Student: What chemical problem does this site pose for a binder?

Tutor: The target is a primase-like DNA-binding domain-containing protein from Listeria, possibly just one domain of it. The site mixes greasy side chains with glutamates, lysines and asparagines, so a binder must cover the nonpolar groups while accommodating their polar neighbors. Every structure and outcome here is a computer prediction of binding, not a measurement.

Student: Here are the sequences, with the nanobody numbered sequentially rather than by an antibody scheme.

Target: GLGMPKAVEKASSEYKSEMDVITAFIEDCCDVGEKQEVDVKVLYETYREWAKDNGQYLMSNTKFGKELGLKFEKKKTNSRRKYIGVALNKEYFKINMNF

Starting nanobody: QVQLVESGGGSVQAGGSLRLSCAASGNVLSLVVMGWFRQGPGKEREGVASILFENGYTYYTDSVKGRFTISQDNAKNTIYLQMNSLKPEDTAMYFCAGYTLSTFLRGRRNDADYWGRGTQVTVSS

Co-folded model of the target and the binder:
Amino acid sequence: GLGMPKAVEKASSEYKSEMDVITAFIEDCCDVGEKQEVDVKVLYETYREWAKDNGQYLMSNTKFGKELGLKFEKKKTNSRRKYIGVALNKEYFKINMNF
Amino acid sequence: QVQLVESGGGSVQAGGSLRLSCAASGNVLSLVVMGWFRQGPGKEREGVASILFENGYTYYTDSVKGRFTISQDNAKNTIYLQMNSLKPEDTAMYFCAGYTLSTFLRGRRNDADYWGRGTQVTVSS
């Protein structure tokens, strides 16, 4: 037939929705740049809170890590795993810590 | 689990400077943000400054902007508060505060997970 099977169309649409959520999260909460870095746990937990607050799709730690790892290299430093090229933006810190 | 110990308090004349230190020990890897609070005579405890360990982002309450600087030495698990141009209204007990990731992300800025015992700063006119 001319179209994709419905199961394939659903799976493809769900994948695109998940990638859209990651893009939106990065745009809202992160700065991207050569010298930026962020702890893997910090970024995932920030994503989780952001997704809950914005009614967005909430993916597992494993899936988020896999998708983020496609965009940003992971390195281990001093018993911490970090993404390279991305960090929390300053406005996000200020929102959570303004007195 | 985490112990916070302040030092560097004392008495100083208005216009003077002091540098406070807060050393963290124990399960220090659980901390993502540290900060300083103060409580003056007859006042509620108020936030002064905070710092995100990961990238050094800082926030200051309006009354201390331009006069106080928070900084960190991650090799020593220590934060500092450099207080310049001190005023009598800065007189207070200063407390070090530590935040876990969950507390920071939930915006519980006045309810830190860990507190030091405080160090007294007295500014005379």

Each variant is compared with the parent, the best design so far. What does Y57W do in the binder's CDR2?

Tutor: It ranks far lower. Tyr57 hydrogen-bonds to the backbone of target Leu88 and lies against Asn89, Lys90 and Phe93. With tryptophan, no reliable pose emerges. The larger ring, which lacks a hydroxyl, probably cannot reproduce that fit.

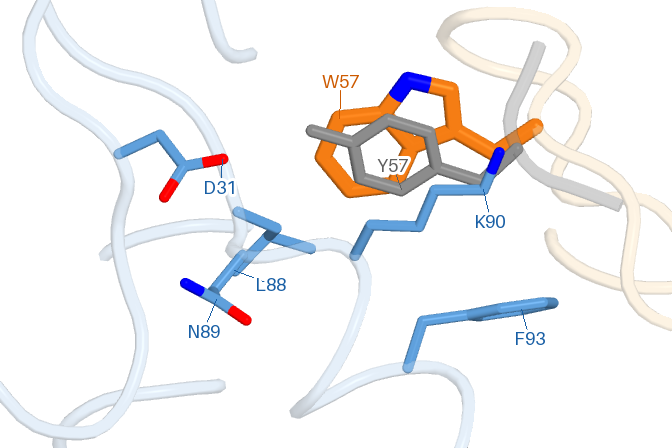
Y57W near target Leu88, Asn89, Lys90 and Phe93, with the old side chain gray, the new one orange and target residues blue. The close-ups each come from a single predicted structure, whose polar contacts are dashed; the text follows the consensus of the predictions, so the two can differ.

Student: What about V33L in CDR1?

Tutor: The modelled interface deteriorates sharply. Val33 rests on target Phe93 and Met97, whereas the leucine variant has no dependable placement. Both residues are nonpolar, so leucine's extra length or different branching is the likely difficulty.

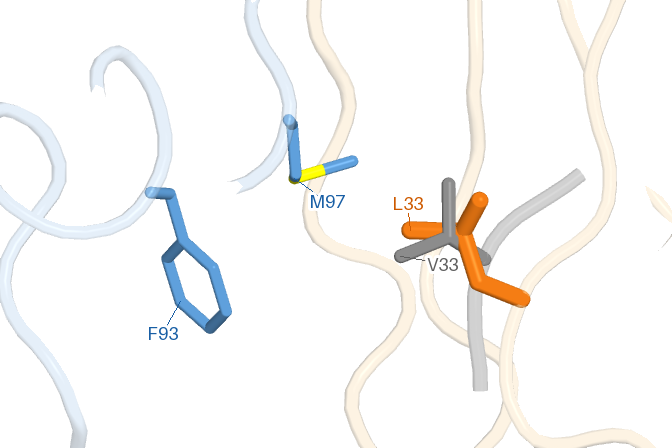
V33L beside target Phe93 and Met97.

Student: And L29E, also in CDR1?

Tutor: Predicted affinity is about the same. Leu29 only grazes target Arg80, and glutamate makes no lasting contact. Despite the opposite charges, no steady salt bridge appears.

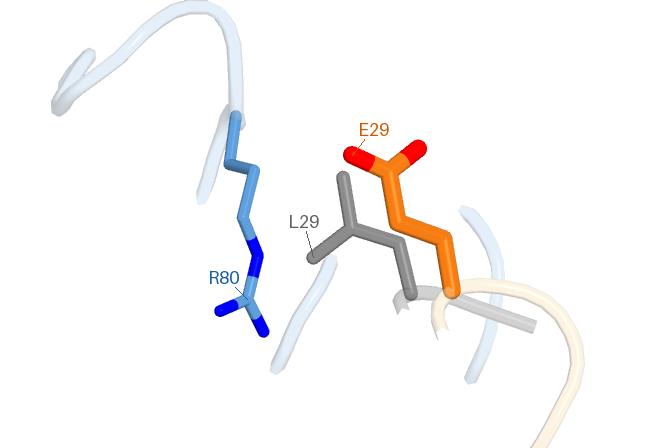
L29E with target Arg80.

Student: How does L101S fare in CDR3?

Tutor: It is predicted to bind much more weakly. Leu101 covers Val42 and Glu45 on a target helix; with serine, the complex is uncertain. A short, polar side chain presumably leaves the valine and the glutamate's carbon stem uncovered.

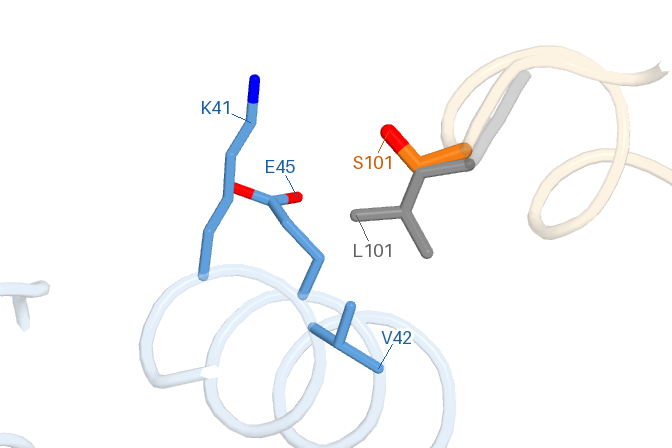
L101S laid onto the parent's pose, near target Lys41, Val42 and Glu45.

Student: What happens with Y59M in CDR2?

Tutor: The ranking hardly moves. Tyr59 lies along target Lys94, Met97, Asn98 and Phe99. Methionine keeps Lys94 and Asn98, gives up the other two and reaches Phe93, while binder Tyr57 loses its hydrogen bond. The flexible chain seems to find comparable packing, but the parent stays.

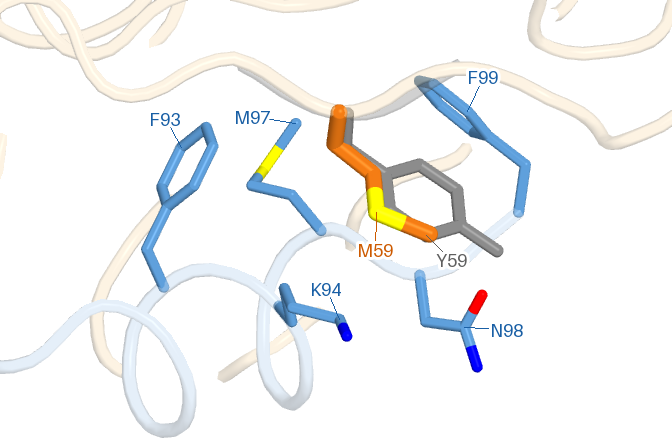
Y59M among target Phe93, Lys94, Met97, Asn98 and Phe99.

Student: And Y59F at the same position?

Tutor: That is computed to be strongly unfavorable. Tyrosine's packing along the end of the target chain gives way to an uncertain pose. Only the hydroxyl is removed, yet methionine manages without one, so the contacts do not explain this result.

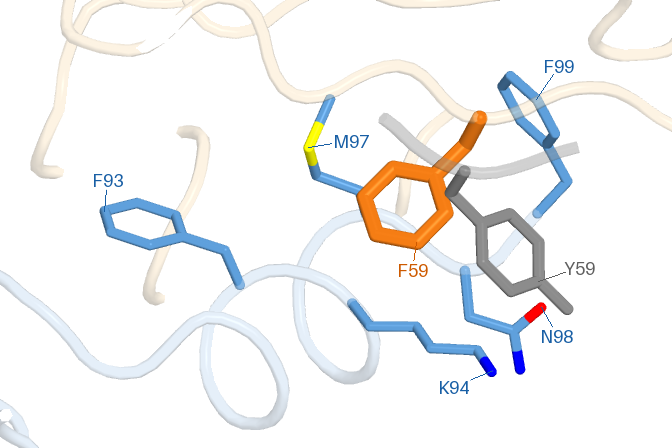
Y59F with target Lys94, Met97, Asn98 and Phe99.

Student: What does F104L do in CDR3?

Tutor: Predicted affinity is much lower. Phe104 sits against target Phe93, Asn96 and Met97, and the leucine variant cannot be placed with confidence. This patch may need the broad, flat face of a ring.

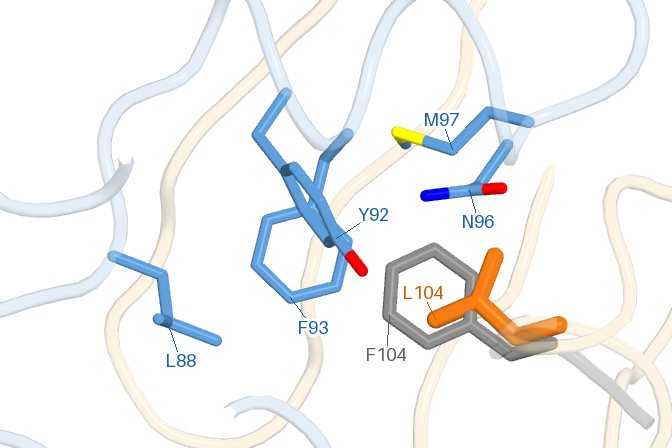
F104L near target Tyr92, Phe93, Asn96 and Met97.

Student: How about T58L in CDR2?

Tutor: This variant ranks far below the parent. Thr58 merely brushes target Lys90 and Phe93, yet leucine leaves no convincing pose. Such faint contacts cannot account for it; an effect on the neighboring binder residues Tyr57 and Tyr59 is one possibility.

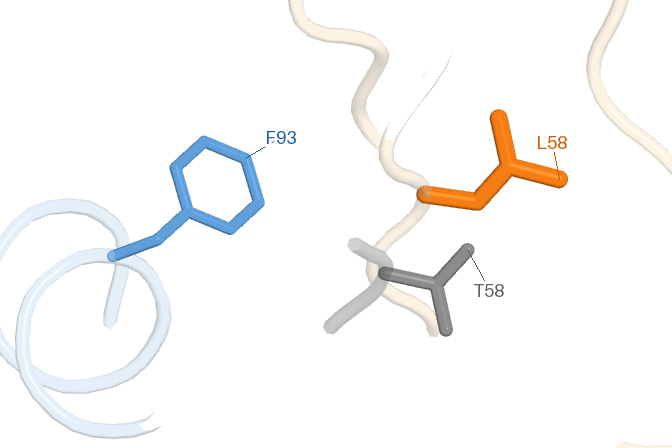
T58L with target Phe93.

Student: And S50I, in CDR2 as well?

Tutor: The modelled interface deteriorates. Ser50 touches target Phe99, and isoleucine adds Phe93 and Met97. Binder Glu54 also gains packing on target Asp39, but Tyr57 loses its hydrogen bond, Tyr59 leaves target Asn98, and Arg109 leaves target Phe99. The added bulk appears to unsettle its neighbors.

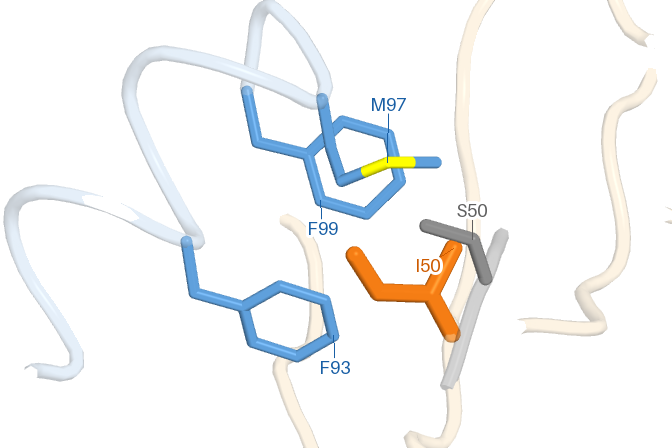
S50I beside target Phe93, Met97 and Phe99.

Student: What is the outcome of L105R in CDR3?

Tutor: It is predicted to bind far more weakly. Leu105 nestles among target Glu45, Thr46, Glu49 and Tyr92, while arginine yields no trustworthy pose. Nearby glutamates might seem to invite a positive charge, but the spot apparently suits compact, nonpolar packing.

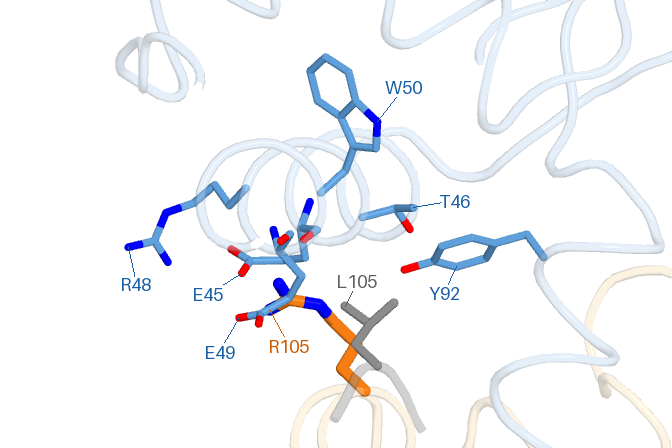
L105R laid onto the parent's pose, near target Glu45, Thr46, Glu49 and Tyr92.

Student: Back at binder position 101, what about L101E?

Tutor: It ranks much lower. Leucine's packing on target Val42 and Glu45 is replaced by an unresolved pose. Repulsion from Glu45 could contribute, but since uncharged serine also fares badly, lost hydrophobic cover is the simpler inference.

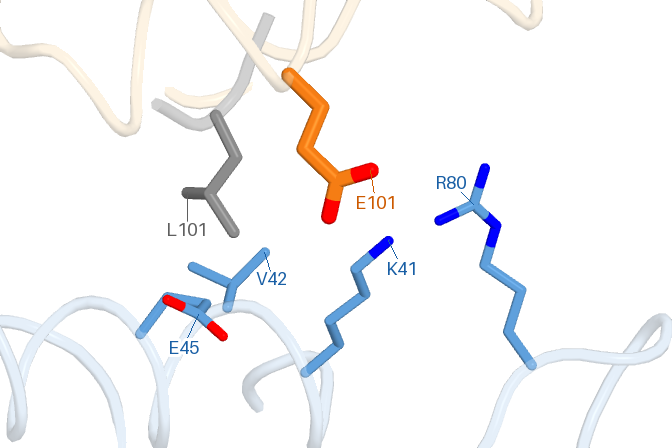
L101E near target Lys41, Val42, Glu45 and Arg80.

Student: And T58Q in CDR2?

Tutor: Predicted affinity is essentially unchanged. Glutamine skims target Lys90 and Phe93 just as threonine does. Size alone therefore seems not to be leucine's problem here, and the position may prefer a polar residue.

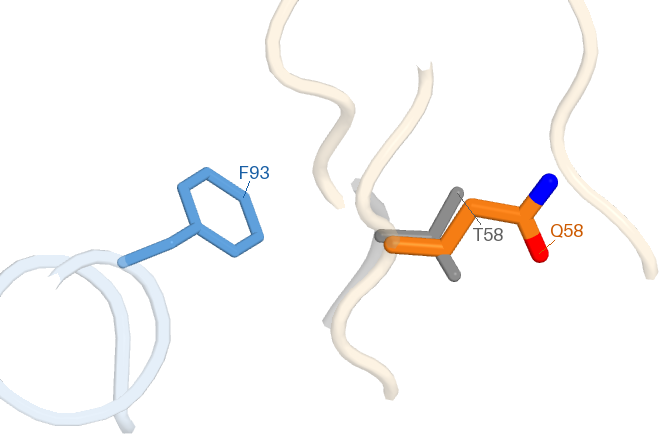
T58Q with target Phe93.

Student: What does L29F do in CDR1?

Tutor: It ranks level with the parent. Like leucine, phenylalanine makes only glancing contact with target Arg80, so the ring seems to find little to cover. The starting design remains the parent.

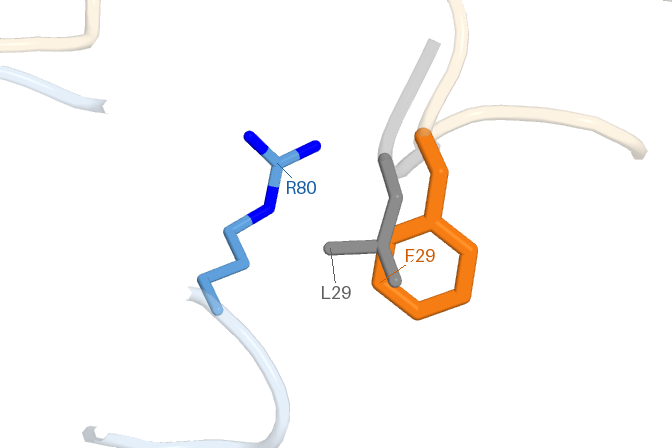
L29F with target Arg80.

Student: How does V32F fare, further along that loop?

Tutor: The modelled interface improves, and this variant becomes the parent. Val32 has no steady contact, whereas phenylalanine reaches target Val42 and Leu88. Binder Ser50 also shifts from target Phe99 to Met97. The ring probably helps by covering nonpolar surface that valine is too short to reach.

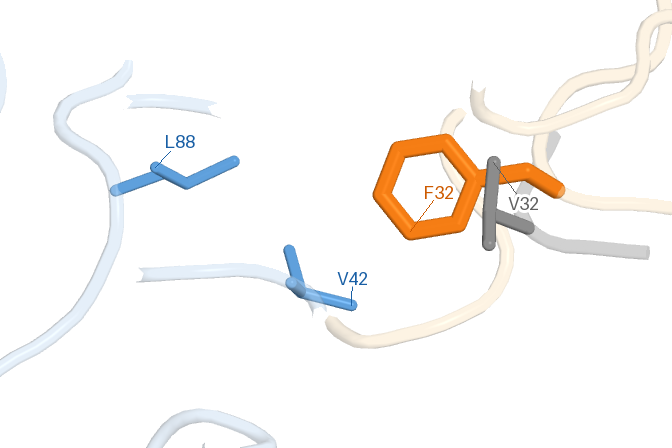
V32F beside target Val42 and Leu88.

Student: With Phe32 in place, what about L29R?

Tutor: It is computed to be very unfavorable. Neither leucine nor arginine holds a steady contact here, but binder Val33 loses target Phe93, and binder Phe104 loses target Tyr92. The effect looks indirect, and its cause is unclear.

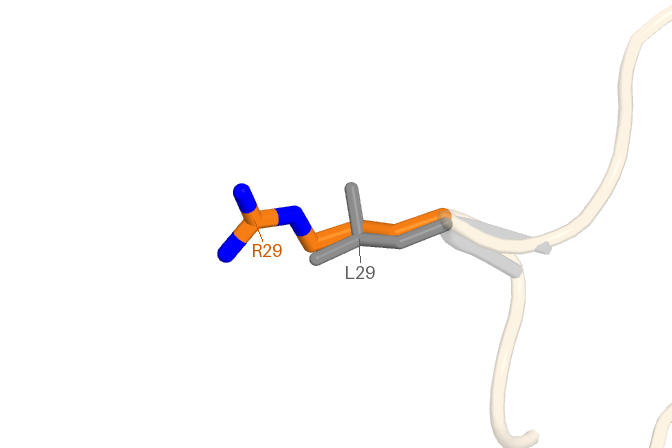
L29R with the old binder laid onto the new pose, and no target residue close enough to be drawn.

Student: And R109W in CDR3?

Tutor: Predicted affinity is far lower. In this parent, Arg109 lies against target Met97 and Asn98 and hydrogen-bonds to the Asn98 backbone. Tryptophan gives no credible pose, perhaps because its wide, rigid ring cannot fit beside the target's tail.

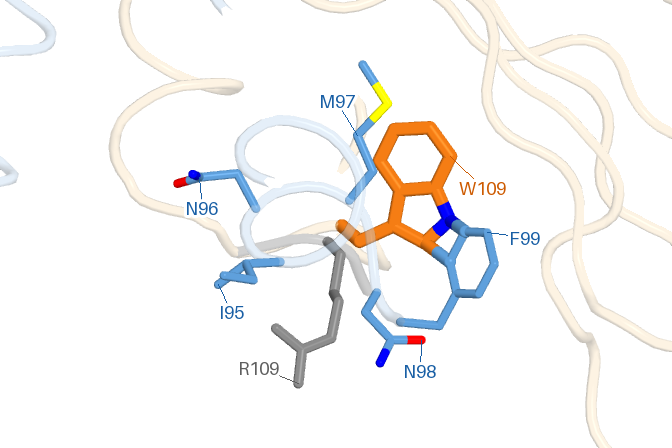
R109W near target Ile95, Met97, Asn98 and Phe99.

Student: What happens with Y57F in CDR2?

Tutor: The modelled interface deteriorates markedly. Phenylalanine keeps target Lys90 and Phe93 but loses Asn89 and the hydrogen bond to Leu88. Binder Arg109 loses its backbone bond too, while Ser50 regains target Phe99. Together with the tryptophan result, this suggests that tyrosine's shape and hydroxyl both matter. The bond alone may not explain it, since Y59M loses it at no evident cost.

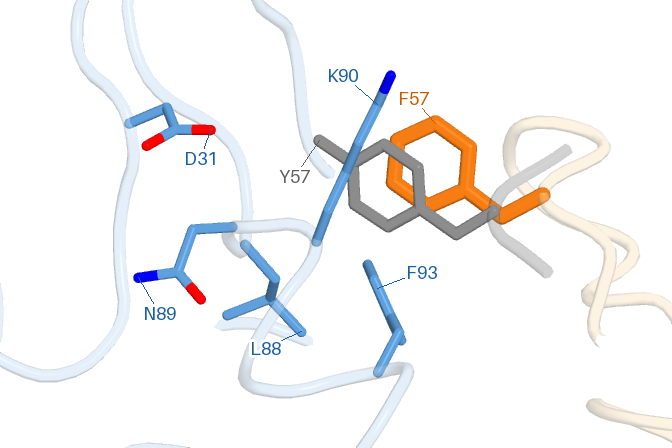
Y57F near target Leu88, Asn89, Lys90 and Phe93.

Student: How about R109P in CDR3?

Tutor: It is predicted to bind much more tightly and becomes the parent, with Phe32 retained. Arginine's contact and hydrogen bond with target Asn98 disappear, and proline sits against Met97 and Phe99. Its compact, nonpolar ring plausibly suits that pair where tryptophan is too large, and it may also stiffen the loop.

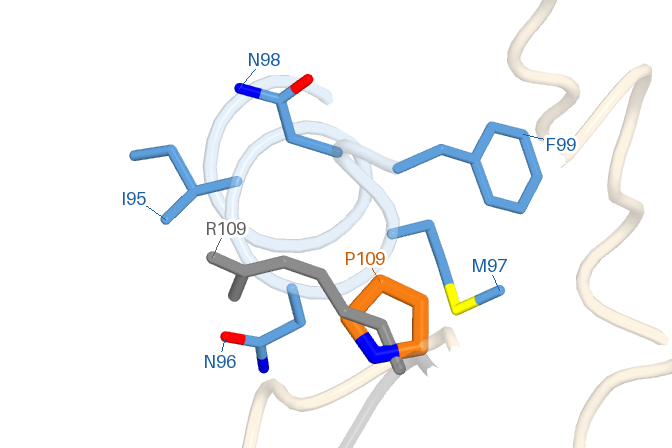
R109P near target Met97, Asn98 and Phe99.

Student: And S50L in CDR2?

Tutor: It ranks far lower. Ser50 touches target Met97; leucine adds Phe99, and binder Phe32 picks up target Phe93. However, binder Val33 loses both Phe93 and Met97, and Tyr57 loses its hydrogen bond. As with isoleucine, a larger side chain seems to gain contacts at its neighbors' expense.

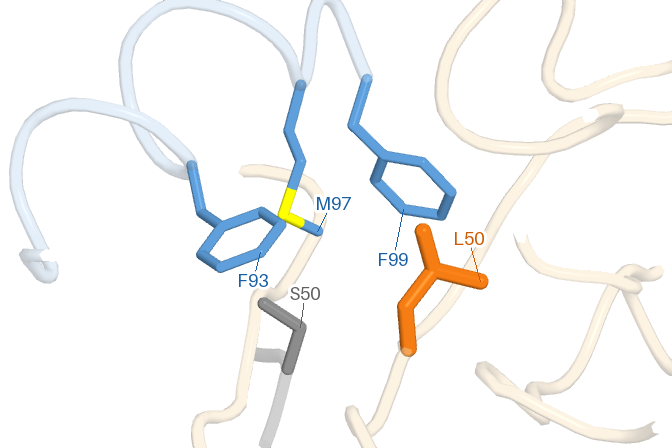
S50L beside target Phe93, Met97 and Phe99.

Student: Which design is best overall?

Tutor: The one carrying V32F and R109P, which ranks far higher than the start and has a confidently predicted interface.

Final nanobody: QVQLVESGGGSVQAGGSLRLSCAASGNVLSLFVMGWFRQGPGKEREGVASILFENGYTYYTDSVKGRFTISQDNAKNTIYLQMNSLKPEDTAMYFCAGYTLSTFLRGRPNDADYWGRGTQVTVSS

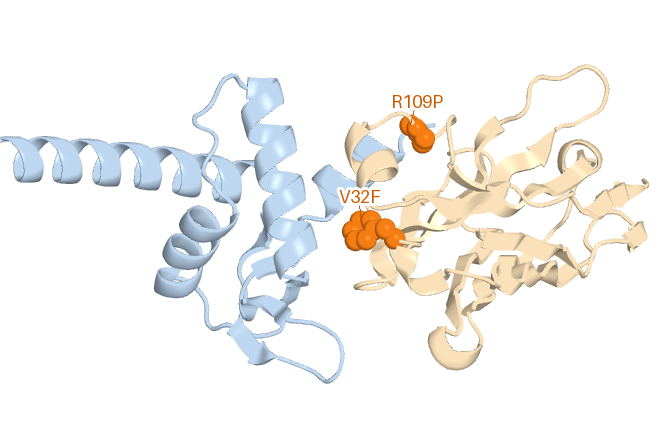
The final complex, with the target pale blue, the binder pale orange and the side chains changed by V32F and R109P as orange spheres.

Student: What does this target want from a binder?

Tutor: The predictions favor closely fitted, largely nonpolar cover centered on target Phe93 and Met97. On the binder, that means a compact Val33, an aromatic Phe104 and a small Ser50, with Leu52 and Tyr99 adding untested contacts. Proline is favored at 109, against target Met97 and Phe99.

On the helix bearing target Val42, Glu45 and Glu49, the predictions favor leucines at binder positions 101 and 105, along with Phe32, which reaches Val42 in the final model. Along the edge, binder Tyr57 supplies a ring and a hydrogen bond to the target's Leu88 backbone. Binder Tyr59 lines the target's tail and hydrogen-bonds to Asn98 in the final model, although methionine ranks similarly in the starting design.

The predictions argue against extra bulk at binder positions 33 and 50, tryptophan at 57 or 109, and phenylalanine in place of Tyr57 or Tyr59. They also disfavor serine or glutamate at 101, leucine at 104 and arginine at 105. Even positions with little contact call for care, since arginine at 29 and leucine at 58 both lower predicted affinity sharply.